# Mutating an antibody Fv against a DUF7448 domain-containing protein

The target, a DUF7448 domain-containing protein: MASWDNPQFSSLIGKTMKDVRQIGDDRIVFECDDGKEYALFHVQDCCESVIISDICGDLADLVGTPILLAEEVSSSDDPPDVAAKKAAERAAKPDDYYWDAESQTWTFYKLRTIKGSVDIRWHGSSNGYYSESVTFAEVA

The starting Fv: VH: QVQLVQSGAEVKKPGASVKVSCKAFGYTFTDDTIHWVRQAPGQGLEWVGWIFPFVGLTRYAQKFQGRVTMTRDTSISTAYMELSRLRSDDTAVYYCARFLPRPNYALGSWGQGTMVTVSS VL: DIQMTQSPSSVSASVGDRVTIACQASQYIDIYLNWYQQRPGKAPQLLIYKASSLHSGVPSRFSGSGSGTDFTLTINSLQPEDFATYYCQQVYTEQRTFGGGTKLEIK

In silico complex, binder last:
């Protein structure tokens, strides 16, 4: 199936996961108790980098009880913590070389159950010719 | 070790189709795109397209759009390239290759090649 | 489309020689250029990615340089196994255009 037919991330609301697992730095698989699987991933075209920057919370808290919240937000701006860290590093070593991508996108996923909350933060960067997006899709 | 093993040589008549297979070993097949590159006898390399096995999404070079179809079977870690309406200038060795994403962004592991001969 | 022009199309050289192969892009491609080696009867193999970075296991006698539109591959002190055809490839755009190749032959 083509990725353009994929459901919205908010469609996870009300579903109960049997398992949620991170694979490497570029994939999260949601195994629903109805036998369906969903994933967050990036379709690698060439030279773009789209990876999971960090996860706050415990993915195990998303298992065994219905998803209450599932939201996606994106921005081209660095989050405040990233911006502050970059500024401090560059101020401390101003003679070092600092490479910045021609284009970037941050994508934020928020998930909640009665067991806890999980925030998943993705960073995408490219030369401007390749997609920096994260795809959500039913994959089984 | 990563290995890509392709199907054997094919002889076809003009107007027919050919389907070449590429079986992956030594890594998780659904992790990386598989590219197809061809080389006519005595000629250079020509990019045909790629497939991402995880979801089956494809991209084709404009020259091949409408004549090429790339598919995969994840249960046997195998990618396929089918080229239709063959003509004599489609005679070439067809390679599959695993794309290495960051930091390389390059074709790092190649199959042995499949010779496709189109002759009347 | 970005066209990649390699020169020379062939070169004859002896073991121990230094050889330089050029690749020119029709448009700006930053450092998004790869080099491949193809020995006779074999599949291509990656040598250099991002213009100048050696792929794992590639001998240090190989080096790449350039950015923008003009790139070179240099082989210092040729060995018998280096007699092959060399291809550049731009990966700046999705077209992924290869150069026409440079055949390195024994003199």

The site centers on the target's stretch from Phe41 to Glu48, flanked by a patch around Arg27 and a loop carrying Asn127, Tyr129 and Tyr130. Antibody residues are marked HC (heavy chain) or LC (light chain) and numbered sequentially along each chain; unmarked residues belong to the target.

Each mutant is built on and compared with the template, the best design so far. All structures and outcomes here are predictions from a structural model, plausible but untested by experiment.

## The loops facing Val43 and Cys47

HC Y105S leaves the modelled interface about as good as before, and the template stays. The tyrosine lies against Cys46, Cys47 and Glu48 and hydrogen-bonds to the Cys47 backbone. Serine reaches only Cys46 but bonds to its backbone, which may offset the lost ring as other contacts shift.

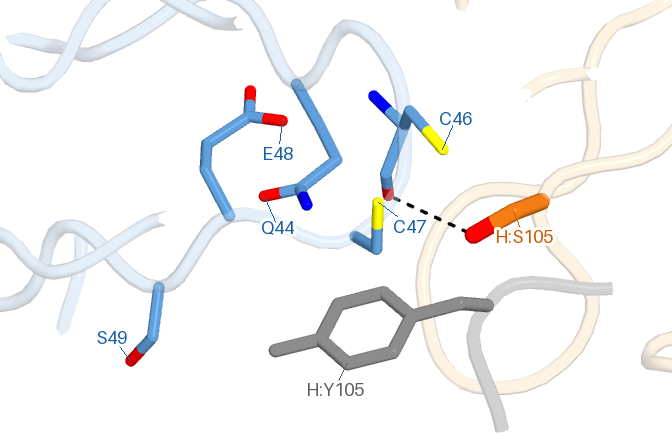
HC Y105S beside Cys46, Cys47 and Glu48, with the old side chain gray, the new one orange and target residues blue. Here and below, any dashes link polar atoms that lie close in one sampled model; the discussion ignores those that don't recur across predictions.

With HC L57E, the modelled interface improves, and this mutant becomes the template. Leucine and glutamate both rest against Val43, so the contacts do not explain the gain. A polar side chain may simply suit this position better.

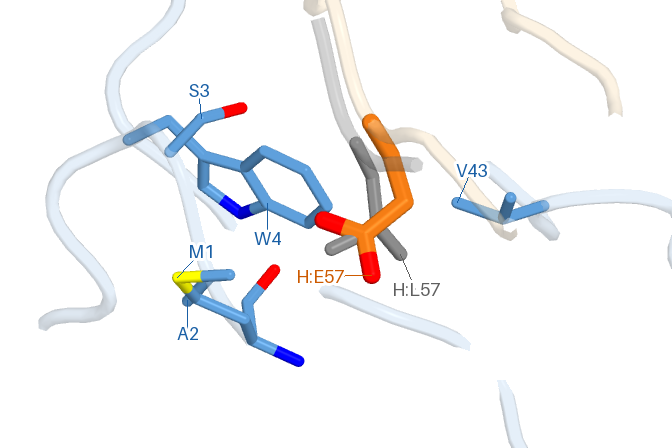
HC L57E with Val43 and the target's N-terminal residues, including Trp4.

LC Y32F is computed to be neutral and is not kept. Either ring touches Cys47, suggesting that the tyrosine hydroxyl adds little here.

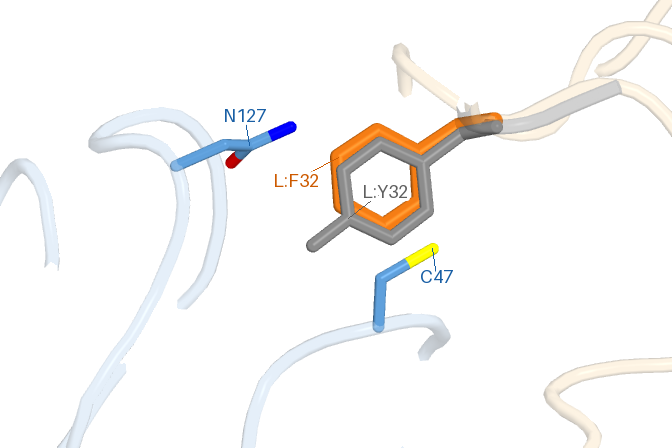
LC Y32F near Cys47 and Asn127.

## HC CDR2 across Phe41, Val43 and Asp45

HC F52N is computed to be unfavorable. Phenylalanine covers both Phe41 and Val43, whereas the small, polar asparagine meets only Val43. The salt bridge from HC Arg59 to Asp45 also disappears. Uncovering the hydrophobic Phe41 is a likely cost.

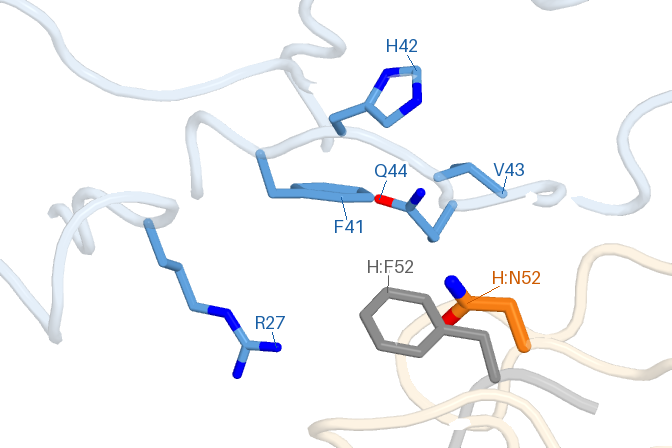
HC F52N with Arg27, Phe41 and Val43.

The mutation HC R59L makes little difference to the modelled interface, so arginine stays. Leucine gives up the salt bridge to Asp45 and finds no lasting contact of its own. Neighbors rearrange, with HC Phe99 and HC Tyr105 now touching Asp45. The bridge appears dispensable, or else these shifts compensate for it.

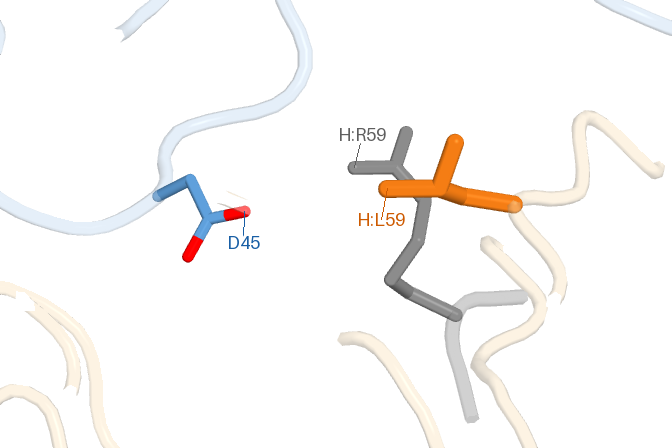
HC R59L opposite Asp45.

In the HC F52W mutant, the modelled interface deteriorates. Tryptophan contacts Phe41 and Val43 just as phenylalanine does, so no lost contact accounts for the result. Its larger ring system may fit the same space less comfortably.

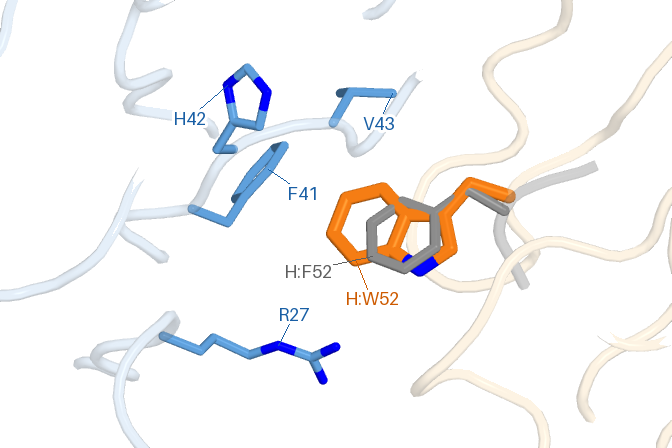
HC F52W alongside Phe41, His42 and Val43.

HC V55W is computed to be strongly unfavorable. Valine nestles against Trp4 and Phe41, but the mutant cannot be placed reliably on the target, leaving its contacts unknown. Tryptophan is plausibly too bulky for this spot.

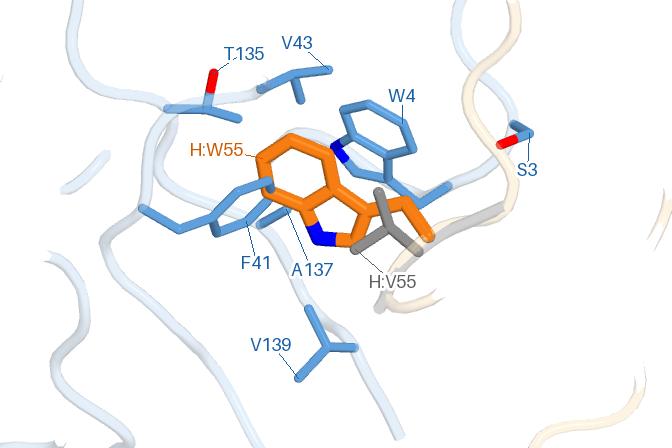
HC V55W laid onto the template's pose, near Trp4, Phe41, Val43 and Val139.

## HC CDR3 and CDR2 along the central stretch

With HC F99E, the modelled interface deteriorates. The phenyl ring sits against Gln44 and Cys46, while glutamate only grazes Gln44. HC Trp50 loses its hydrogen bond to Asp45, and HC Pro101 and LC Val91 lose packing contacts. A new salt bridge from HC Arg102 to Asp26 and a contact from HC Tyr105 to Gln44 do not make up the difference. A carboxylate is probably a poor substitute for a ring beside this acidic loop.

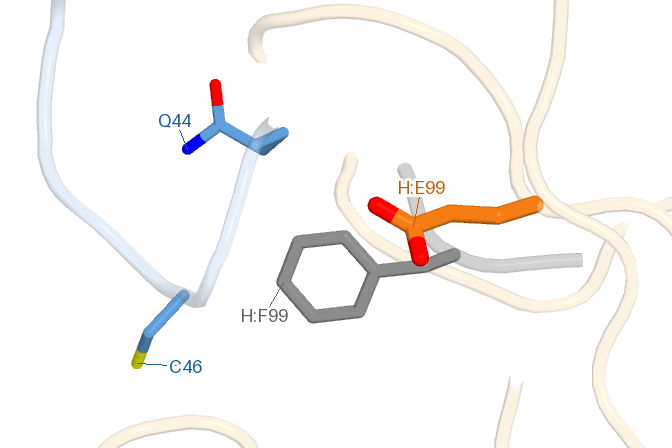
HC F99E facing Gln44 and Cys46.

HC F52L makes the modelled interface deteriorate sharply. Leucine holds Val43 but misses Phe41, and contacts from other HC residues to Arg27, Gln44 and Ile51 vanish too. Hydrophobicity alone thus seems insufficient. Taken with asparagine and tryptophan, this suggests that the position needs the particular size and flat shape of a phenyl ring.

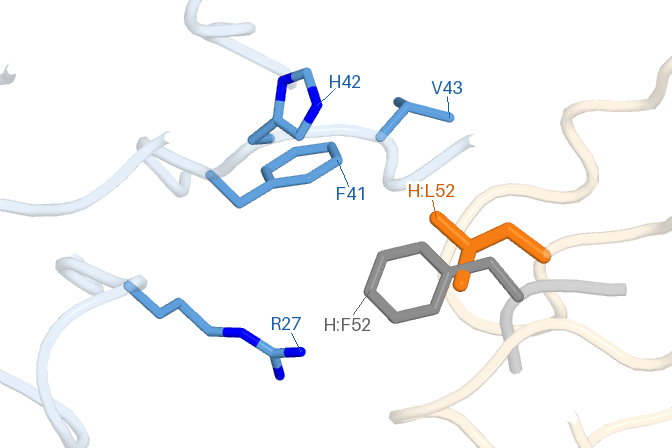
HC F52L with Arg27, Phe41, His42 and Val43.

For HC E57R, the computed outcome is about even, and the template keeps glutamate. Arginine also leans on Val43, while HC Arg59 gains packing with Asp45 and HC Val55 loses Trp4. Since opposite charges fare alike, glutamate's advantage over leucine more likely reflects polarity than negative charge.

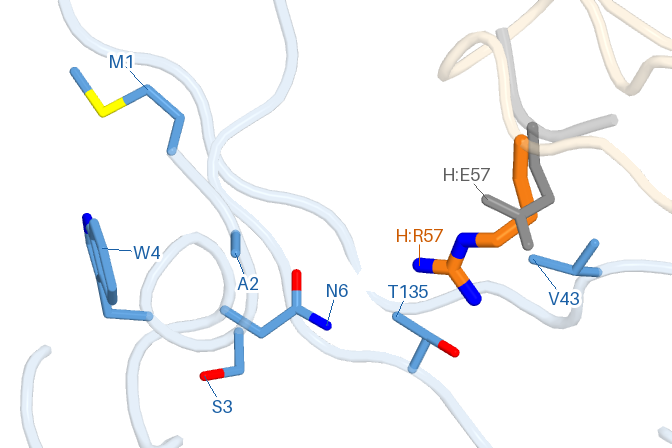
HC E57R near Trp4, Asn6 and Val43.

HC Y105W leaves the modelled interface roughly level and is not carried forward. Tryptophan still covers Cys46 and Cys47, but lacks the Glu48 contact and the hydrogen bond to the Cys47 backbone. With serine also tolerated, neither that bond nor a particular size appears essential.

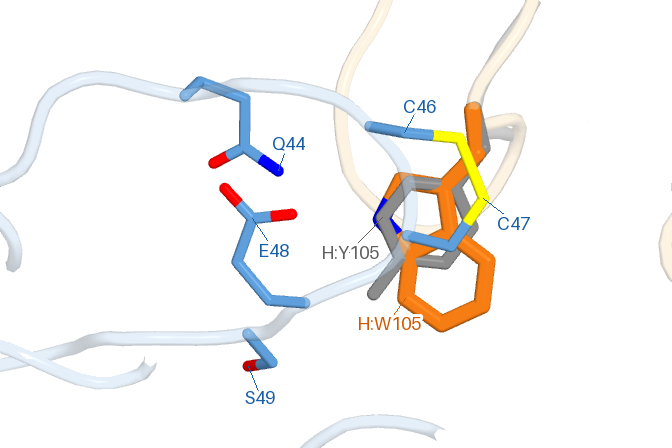
HC Y105W beside Cys46, Cys47 and Glu48.

## LC CDR3 at Tyr129, Tyr130 and Asp45

LC T93I is computed to be favorable and joins HC L57E in the template. In the preceding template, threonine offers only a backbone hydrogen bond to Tyr130. Isoleucine preserves it and also presses against Tyr129. The extra nonpolar surface against an aromatic ring probably supplies the gain.

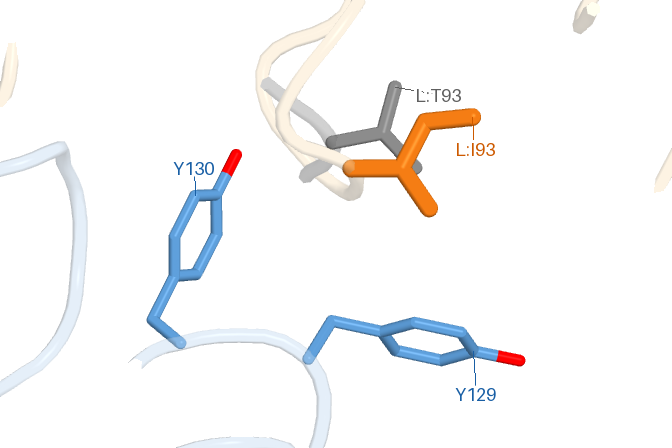
LC T93I next to Tyr129 and Tyr130.

With LC E94K, the modelled interface improves, and the template takes on this mutation too. Glutamate makes a backbone hydrogen bond to Tyr130 but puts a negative charge close to Asp45. Lysine trades that bond for packing against Tyr130. It forms no salt bridge to Asp45 here, so the benefit likely comes from relieved repulsion, perhaps helped by the new packing.

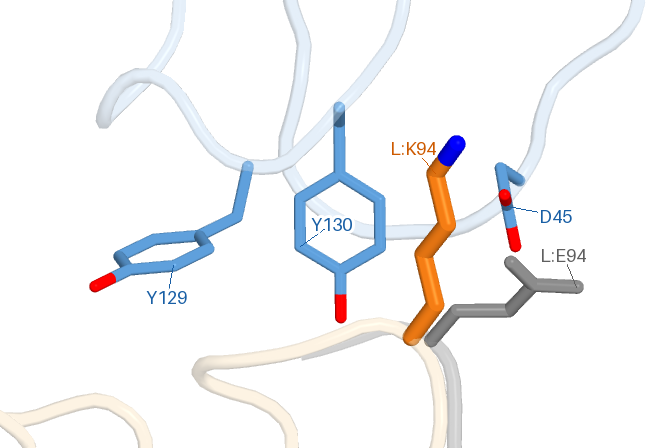
LC E94K with Asp45, Tyr129 and Tyr130.

The mutation LC R96H is computed to be unfavorable, and arginine is retained. Arginine grips Asp45 through a salt bridge and a hydrogen bond to its backbone, whereas the shorter, mostly uncharged histidine merely touches Cys46. LC Tyr32 also loses Asn127. Although LC Lys94 now bridges to Asp45 and the LC Tyr92 backbone bonds to Tyr130, these apparently cannot replace the arginine's hold.

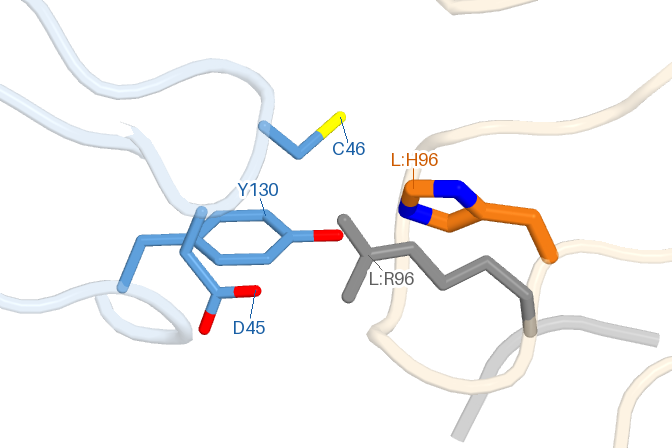
LC R96H near Asp45, Cys46 and Tyr130.

## The whole interface

The best design combines HC L57E, LC T93I and LC E94K. Its interface is modelled with confidence and is computed to be far more favorable than that of the starting Fv.

Its sequence: VH: QVQLVQSGAEVKKPGASVKVSCKAFGYTFTDDTIHWVRQAPGQGLEWVGWIFPFVGETRYAQKFQGRVTMTRDTSISTAYMELSRLRSDDTAVYYCARFLPRPNYALGSWGQGTMVTVSS VL: DIQMTQSPSSVSASVGDRVTIACQASQYIDIYLNWYQQRPGKAPQLLIYKASSLHSGVPSRFSGSGSGTDFTLTINSLQPEDFATYYCQQVYIKQRTFGGGTKLEIK

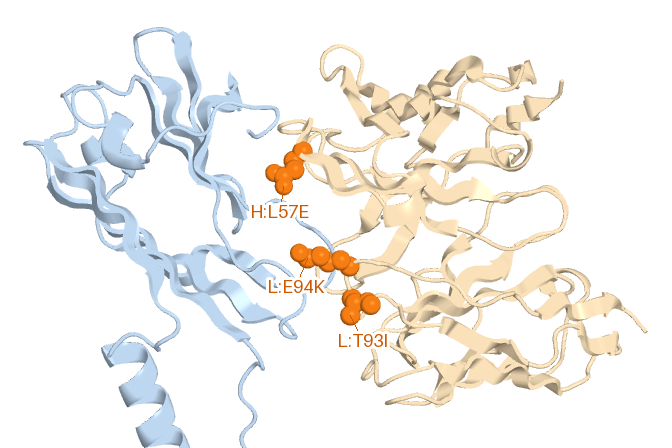
The final complex, with the target pale blue, the Fv pale orange and the side chains that differ from the start as orange spheres.

Over Phe41 and Val43, the predictions favor closely fitted hydrophobic side chains: phenylalanine at HC 52 and compact valine at HC 55. HC Trp50 and HC Phe54 also line this surface, though neither is mutated here. Along Gln44 to Cys46, they favor phenylalanine at HC 99 and arginine at LC 96 to hold Asp45. Near Tyr129 and Tyr130, they prefer nonpolar isoleucine at LC 93 and lysine at LC 94.

HC 57 is predicted to suit a long polar side chain of either charge, while HC 59, HC 105 and LC 32 tolerate the substitutions tried. The predictions argue against reshaping HC 52, adding great bulk at HC 55, shortening LC 96 to histidine, or placing negative charge at HC 99 or LC 94 beside the target's acidic loop.